Changing a minibinder against an anti-anti-sigma factor

The target was an anti-anti-sigma factor from the Bacteroidota/Chlorobiota group of bacteria. Its binding site was mostly helical, mixing hydrophobic side chains with small polar ones.

Target sequence: MEFKTENIELNGQTFTSVILDDESPGLSKLSELKQIILEKLETGQKFIAIDLGSVSNMNSSGLGILISCLKSVKEFQGEFVLLNPCDKLRHIFQITKLDSVFNII

Starting binder, 89 residues: SEEREIIYRLLAYEKKQSEEEAKEKGIESEEDVQRYVLKAFVRLFRPLVRFGFSPRDAFEVAEEFVKENLPDVSEEEFEEFLEEMRRLI

Predicted starting complex, target first:
Amino acid sequence: MEFKTENIELNGQTFTSVILDDESPGLSKLSELKQIILEKLETGQKFIAIDLGSVSNMNSSGLGILISCLKSVKEFQGEFVLLNPCDKLRHIFQITKLDSVFNII
Amino acid sequence: SEEREIIYRLLAYEKKQSEEEAKEKGIESEEDVQRYVLKAFVRLFRPLVRFGFSPRDAFEVAEEFVKENLPDVSEEEFEEFLEEMRRLI
């Protein structure tokens, strides 16, 4: 399974944006996302974004994997940003208080 | 402490989702709904630990959460839940 990636500019810094093209990503898809992020960190790409523009729902295990991604990026002294969540997903972050944990744009 | 708060909130979210699932399946009694929720917690625990949450913190927070939020669970069911959680560590 492949993830589309692109370079974007955020606050004067180039980020590698990984696009999560799945409306309701399951554990398998998010595990593969985690693997891709680890590979990018290991090749020196420390400024990582995930584009959530296609996502409308996420369960607790999915949120847990996103936290795991954040922890890995921080361990590599990088920055982790979530992009373009819809209102429904923003609400999920709010009720779980993950909006105070993630950098969401 | 921040990780423990995150785990607690993930459990709260899982409880809400599981209760809605139970209702959709026609599960009506409070006890049966709470038993359904406990099964969902067991299934959540493994990925939490696999993806880097502390097993000790996840276990302790789950124990605390069930005591505070699932009062209709019997002591026997609670002990079975804790044993299932330990097997996944």

The binder's first helix lay against target Ser60, Leu63 and the stretch from Ile92 to Leu98. Its second helix and the following loop covered target Leu27, Ser31, Ser61 and the helical face from Gly64 to Lys71.

All structures and binding effects here were computed, not measured. Each mutant was built from and compared with the best design so far, called the reference.

The first mutant combined E2M, Q34R, A62S and M85L. Binder Glu2 grazed target Val101, and the other three made no lasting contact. Predicted engagement with the target intensified, and this became the reference. None of the new side chains held on to the target, so the contacts did not explain the gain.

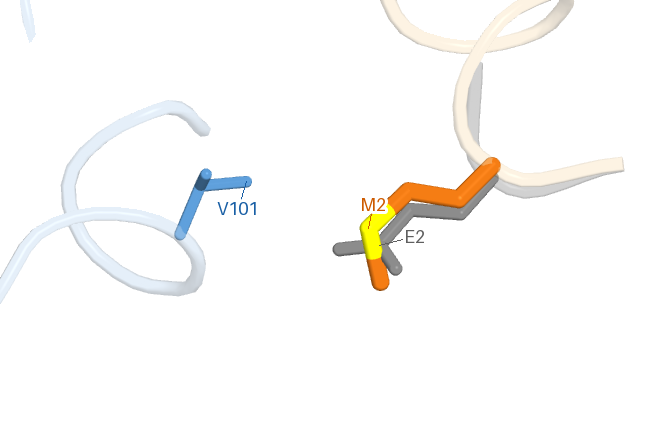
E2M near target Val101, with the old side chain gray, the new one orange and target residues blue. The close-ups each come from a single predicted structure, whose polar contacts are dashed; the text follows the consensus of the predictions, so the two can differ.

Next came L10F, L48A, R50H and F51Y. Binder Leu10 rested on target Ser60 and Leu63, Leu48 brushed Gly64, and Phe51 covered Ser31, Lys34 and Ile65. The set was predicted to be highly detrimental to binding. The new Phe10 reached toward target Ile67 and Leu98 but left Ser60, which lost its hydrogen bonds to the binder backbone at positions 10 and 14. The ring may have been too bulky for leucine's place.

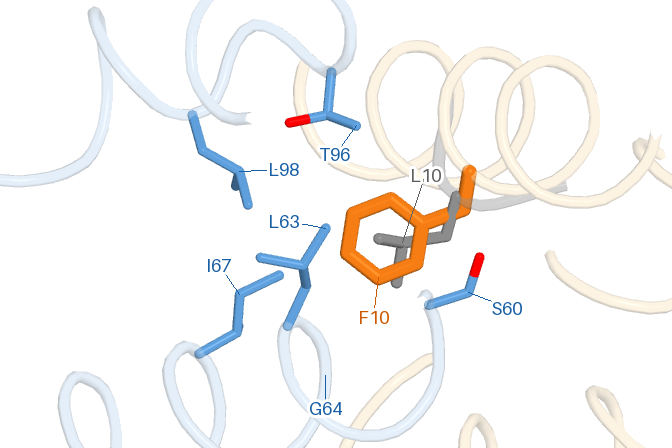
L10F among target Ser60, Leu63, Gly64, Ile67, Thr96 and Leu98.

R9M, L10I, R43L and F51M revisited two of those positions and replaced binder Arg9, which lay against target Thr96 and Lys97. Binding probably deteriorated sharply. No reliable bound arrangement emerged, leaving no new contacts to explain the loss.

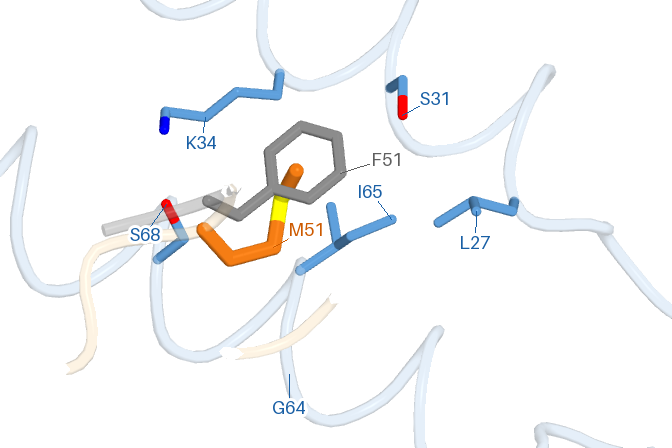
F51M beside target Ser31, Lys34, Ile65 and Ser68.

R9F, Y13W, K16L and F51M brought in binder Tyr13, which hydrogen-bonded to the backbone of target Met58 and nestled among Asn59, Ser60, Leu63, Ile92, Ile95 and Thr96. Built into the reference, these changes greatly loosened predicted binding. The binder could not be placed with confidence. Tryptophan may have fitted poorly, but its effect was not isolated.

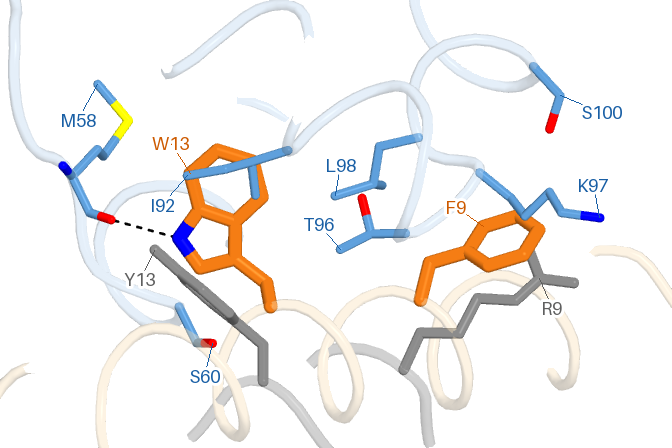
Y13W and R9F near target Met58, Ile92, Thr96 and Lys97.

P47A, R50H, F53Y and E75D followed. Binder Pro47 sat on target Leu27 and Ser61, and Phe53 on Gly64 and Ile67, while the other two lacked stable contacts. Engagement likely strengthened, and all four changes entered the reference. Tyr53 kept the ring's packing and added a hydrogen bond to the backbone of target Gly64. Ala47 touched only lightly, and binder Gly52 lost its backbone bond to target Lys71. Either the new bond or removing proline from a helix could have helped.

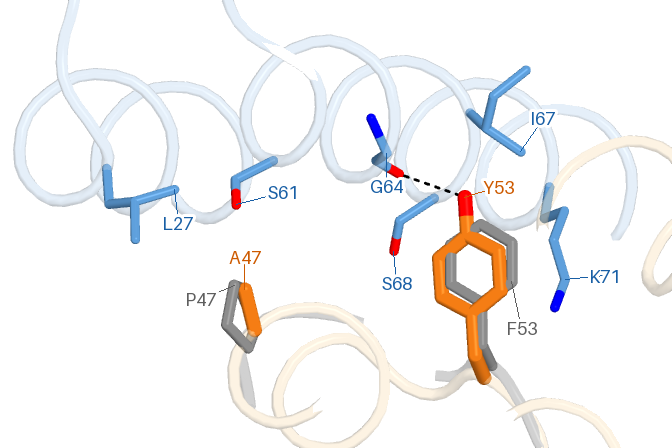
F53Y and P47A near target Leu27, Ser61, Gly64 and Ile67.

Y13R, E14Q, F51Q and Y53S replaced three interface rings along with binder Glu14, which leaned on target Ser60. The combination was likely very harmful to binding. The model found no dependable placement, plausibly because polar side chains could not replace the rings' hydrophobic packing.

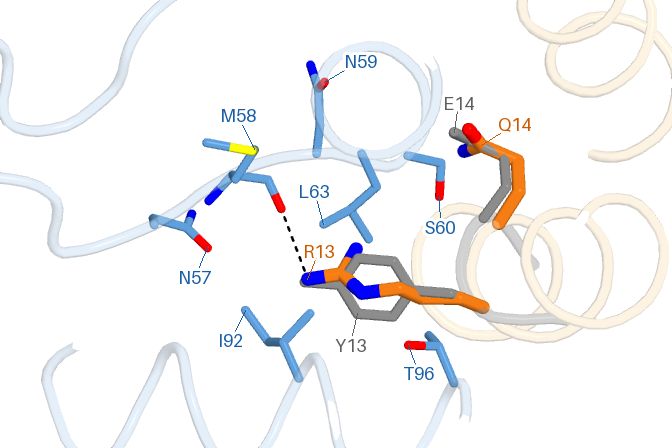
Y13R and E14Q near target Met58, Asn59, Ser60 and Leu63.

L10I, Y13W, A47G and Y53R altered the binder residues facing target Leu63, Ser61 and Gly64. Predicted binding fell steeply, and the binder shifted. Ile10 packed only on target Thr96, Trp13 lacked the bond to Met58, and Arg53 found no stable partner. Losing several anchors together probably let the binder slide.

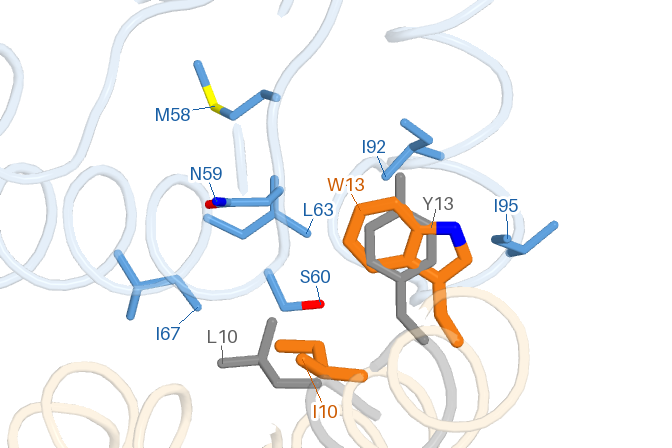
Y13W and L10I among target Met58, Ser60, Leu63 and Ile92.

Y13F, K16S, A47S and L48I removed the hydroxyl from binder Tyr13, the partner of target Met58, and changed three residues that only skimmed the target. They loosened predicted binding. Phe13 kept all of tyrosine's packing partners but lost the hydrogen bond, suggesting that the hydroxyl contributed something beyond the ring.

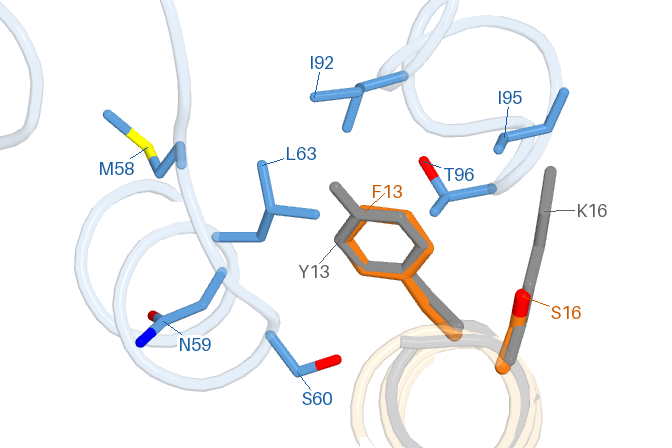
Y13F and K16S near target Met58, Leu63, Ile92 and Ile95.

Y13F returned with I6Q, R9K and K16R. Binder Ile6 had touched target Ile67 and Leu98, and Arg9 had spanned Thr96 and Lys97. Engagement likely faded greatly. Besides the missing bond to target Met58, Gln6 lost Leu98 and Lys9 lost Thr96. Thinner packing along the first helix may explain why this drop exceeded the previous one.

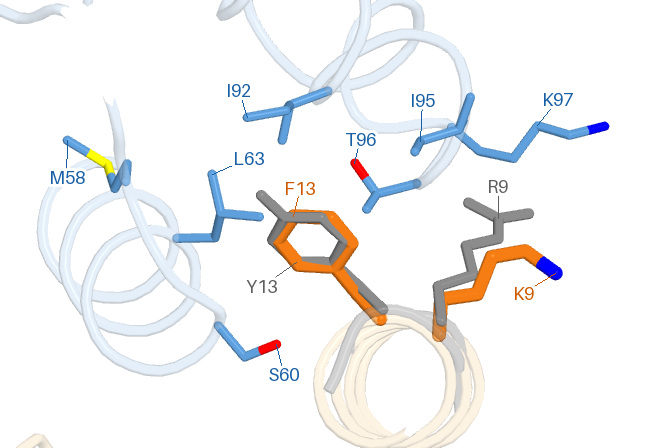
Y13F and R9K near target Met58, Ile95, Thr96 and Lys97.

M2E, H50R and Y53F restored three starting residues, while Y13L replaced the ring lodged between target Leu63 and Ile92. The set was predicted to be strongly detrimental. Leu13 retained only target Ser60 and Thr96, and both binder backbone bonds to Ser60 vanished, although the Glu14 side chain gained one. Leucine seemed too short to fill tyrosine's place.

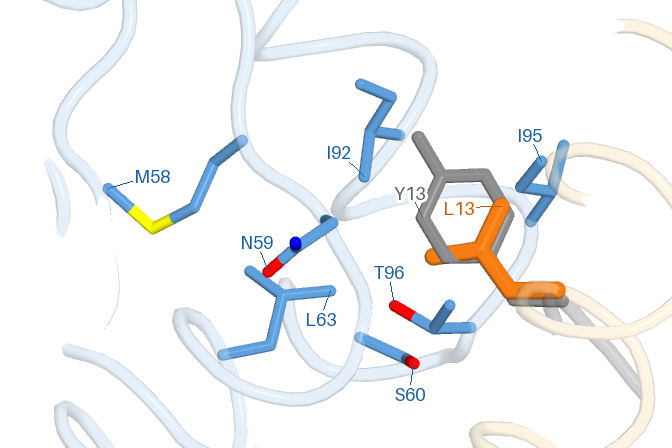
Y13L among target Met58, Ser60, Leu63, Ile92 and Thr96.

I6V, R9E, E14R and F51Y changed binder residues touching target Leu98, Lys97, Ser60 and Ser31, respectively. Binding probably became much weaker. Glu9 formed a salt bridge with target Lys97 and Tyr51 a hydrogen bond with Ser31, but Val6 lost Leu98 and binder Leu44 lost Ser61. Polar pairs must compete with water, so these may not have repaid the lost packing.

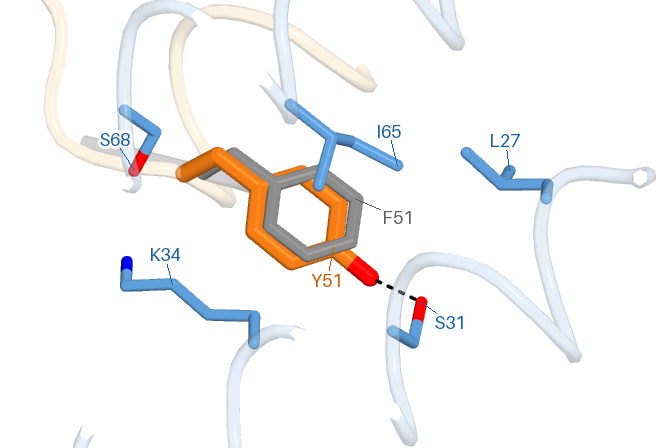
F51Y beside target Leu27, Ser31, Lys34, Ile65 and Ser68.

M2F, I6L, L44Y and L48T included binder Ile6, on target Ile67 and Leu98, and Leu44, on Ser60 and Ser61. Together they loosened computed binding considerably. Phe2 gained target Val101, but Leu6 missed Leu98 and Tyr44 missed Ser61. Even isoleucine's isomer did not reproduce its contacts, suggesting that shape mattered as well as hydrophobicity.

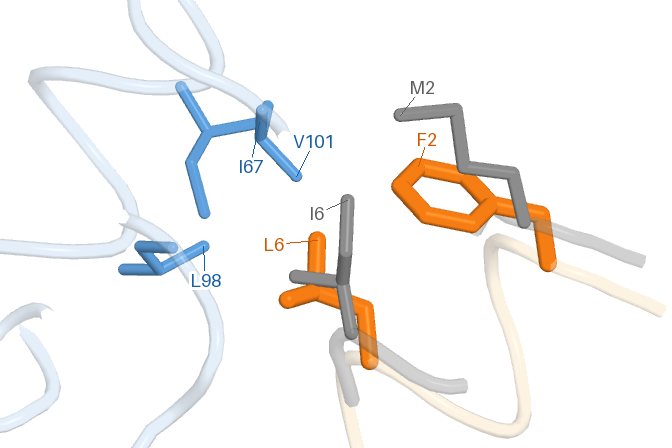
I6L and M2F near target Ile67, Leu98 and Val101.

R9Q, L10Y, A47T and F51R changed, among others, the binder leucine on target Leu63 and the ring on Ile65. Predicted engagement dropped sharply, with no trustworthy bound structure. Crowding at position 10 and a charge beside hydrophobic Ile65 were possible causes.

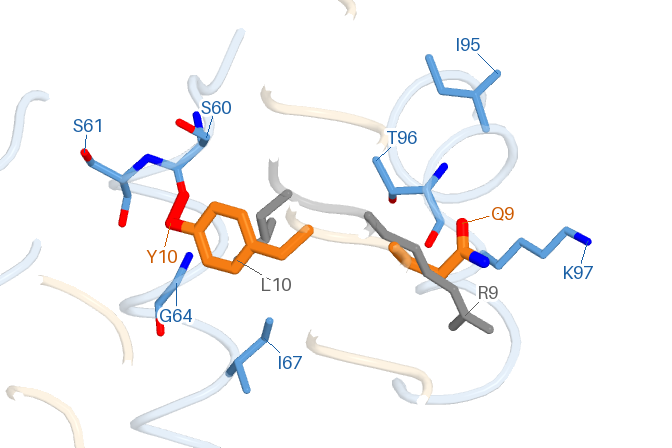
L10Y and R9Q near target Ser60, Gly64, Thr96 and Lys97.

In E19K, K25R, R34E and A47S, only binder Ala47 had reached the target, grazing Leu27 and Ser61. The set was likely about neutral for binding, and the reference stayed. Ser47 kept those light touches and brushed target Ile65. The charge reversals were presumably tolerated because they lay outside the interface.

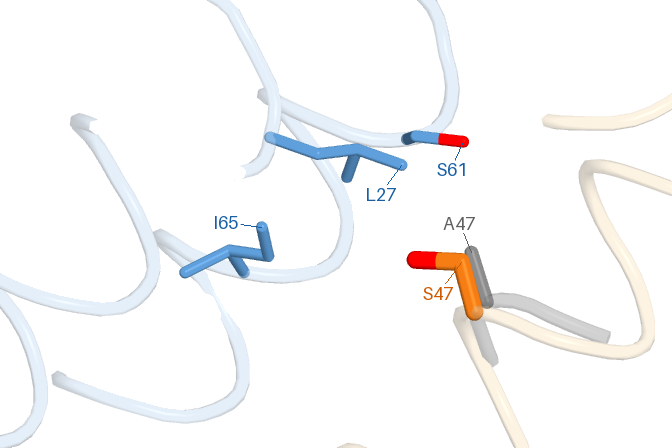
A47S beside target Leu27, Ser61 and Ile65.

M2T, Y13E, L44A and L48G put an acid in place of the tyrosine bonded to target Met58 and trimmed the leucines near Ser61 and Gly64. Binding probably deteriorated severely. No convincing complex emerged, perhaps because so much packing surface was gone and glutamate suited its largely hydrophobic surroundings poorly.

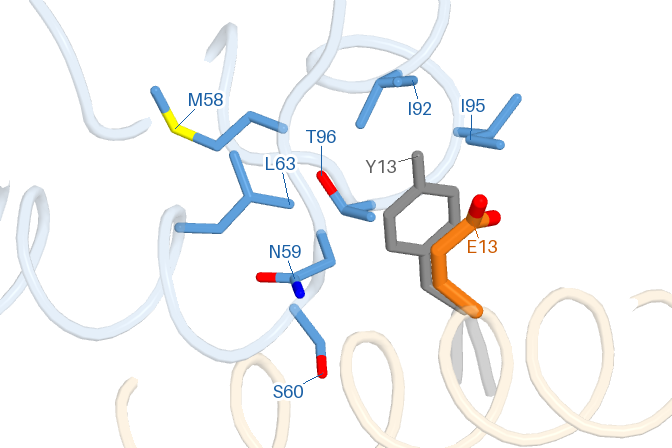
Y13E among target Met58, Leu63, Ile92 and Ile95.

E3D, R9Y, L10H and E14T all fell on the first helix. Binder Glu3 had formed a salt bridge with target Lys71, while the others met Thr96 or Ser60. The changes greatly weakened modelled binding. The binder's position was too uncertain to show which contacts were responsible.

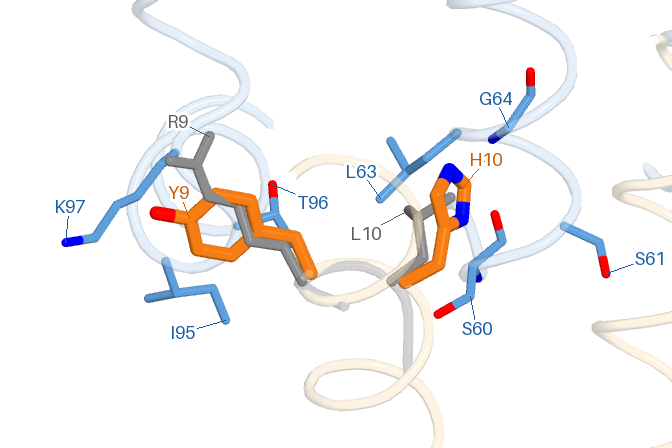
R9Y and L10H, overlaid on the reference's pose, near target Ser60, Leu63, Thr96 and Lys97.

E14S, L44F, A47E and F51W shortened a binder side chain at target Ser60 and enlarged those facing Ser61, Leu27 and Ile65. Engagement likely diminished a great deal. Glu47 packed against target Leu27 and Trp51 added Lys34, while binder Leu10 lost its packing on Ser60. Most contacts survived, so they explained little of the drop.

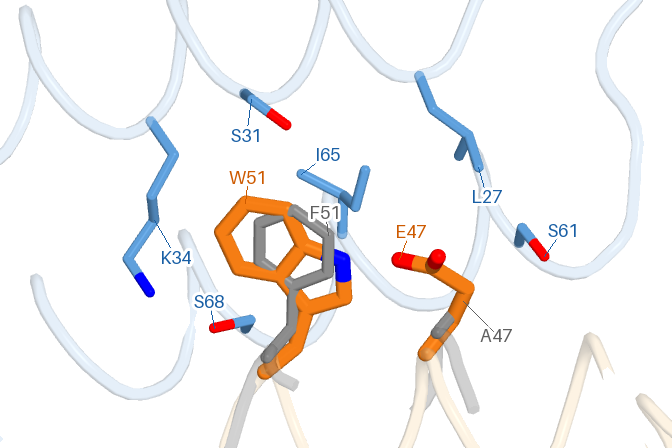
F51W and A47E near target Leu27, Ser31, Lys34 and Ile65.

E19L, E31R and R34E, all outside the interface, accompanied Y53F, which removed the hydroxyl bonded to target Gly64. The set was predicted to be roughly neutral and was not kept. Phe53 still covered target Gly64 and Ile67, and binder Gly52 regained its bond to Lys71. One bond may have offset the other, which cautioned against crediting the earlier gain to Tyr53 alone.

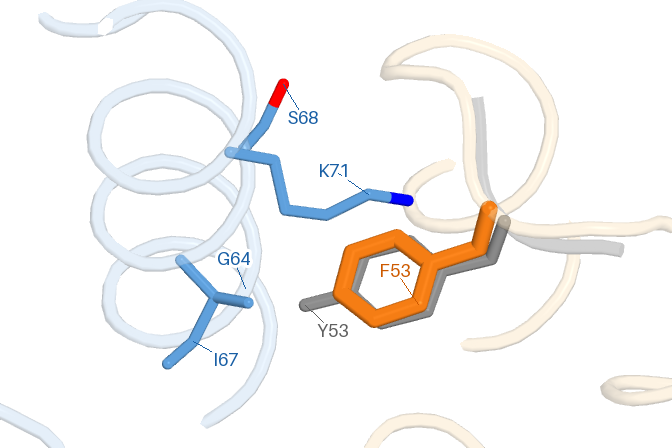
Y53F beside target Gly64, Ile67, Ser68 and Lys71.

The best design was the fifth mutant, carrying E2M, Q34R, P47A, R50H, F53Y, A62S, E75D and M85L. It was predicted to bind far better than the start, with a confidently modelled interface.

Final sequence: SMEREIIYRLLAYEKKQSEEEAKEKGIESEEDVRRYVLKAFVRLFRALVHFGYSPRDAFEVSEEFVKENLPDVSDEEFEEFLEELRRLI

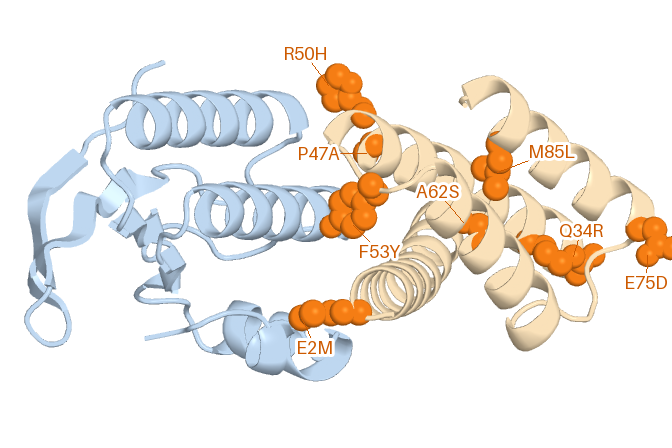
The final complex, with the target pale blue, the binder pale orange and side chains that differ from the start as orange spheres.

The predictions favored a binder built around Tyr13, whose ring packed among target Leu63, Ile92 and Ile95 while its hydroxyl reached the Met58 backbone. Along the same helix, they favored Glu3 opposite target Lys71, Ile6 against Ile67 and Leu98, a long Arg9 across Thr96 and Lys97, and Leu10 and Glu14 with their backbones bonded to Ser60. Elsewhere they favored Leu44 over target Ser60 and Ser61, Phe51 against Ser31 and Ile65, a small alanine or serine at binder position 47, and tyrosine or phenylalanine at 53, covering target Gly64.

They disfavored replacing binder Tyr13, enlarging positions 10, 44 or 51, and trading fitted hydrophobic packing for polar contacts, while tolerating charge swaps outside the interface. Because every mutant carried four changes, each of these single-position preferences remained an inference.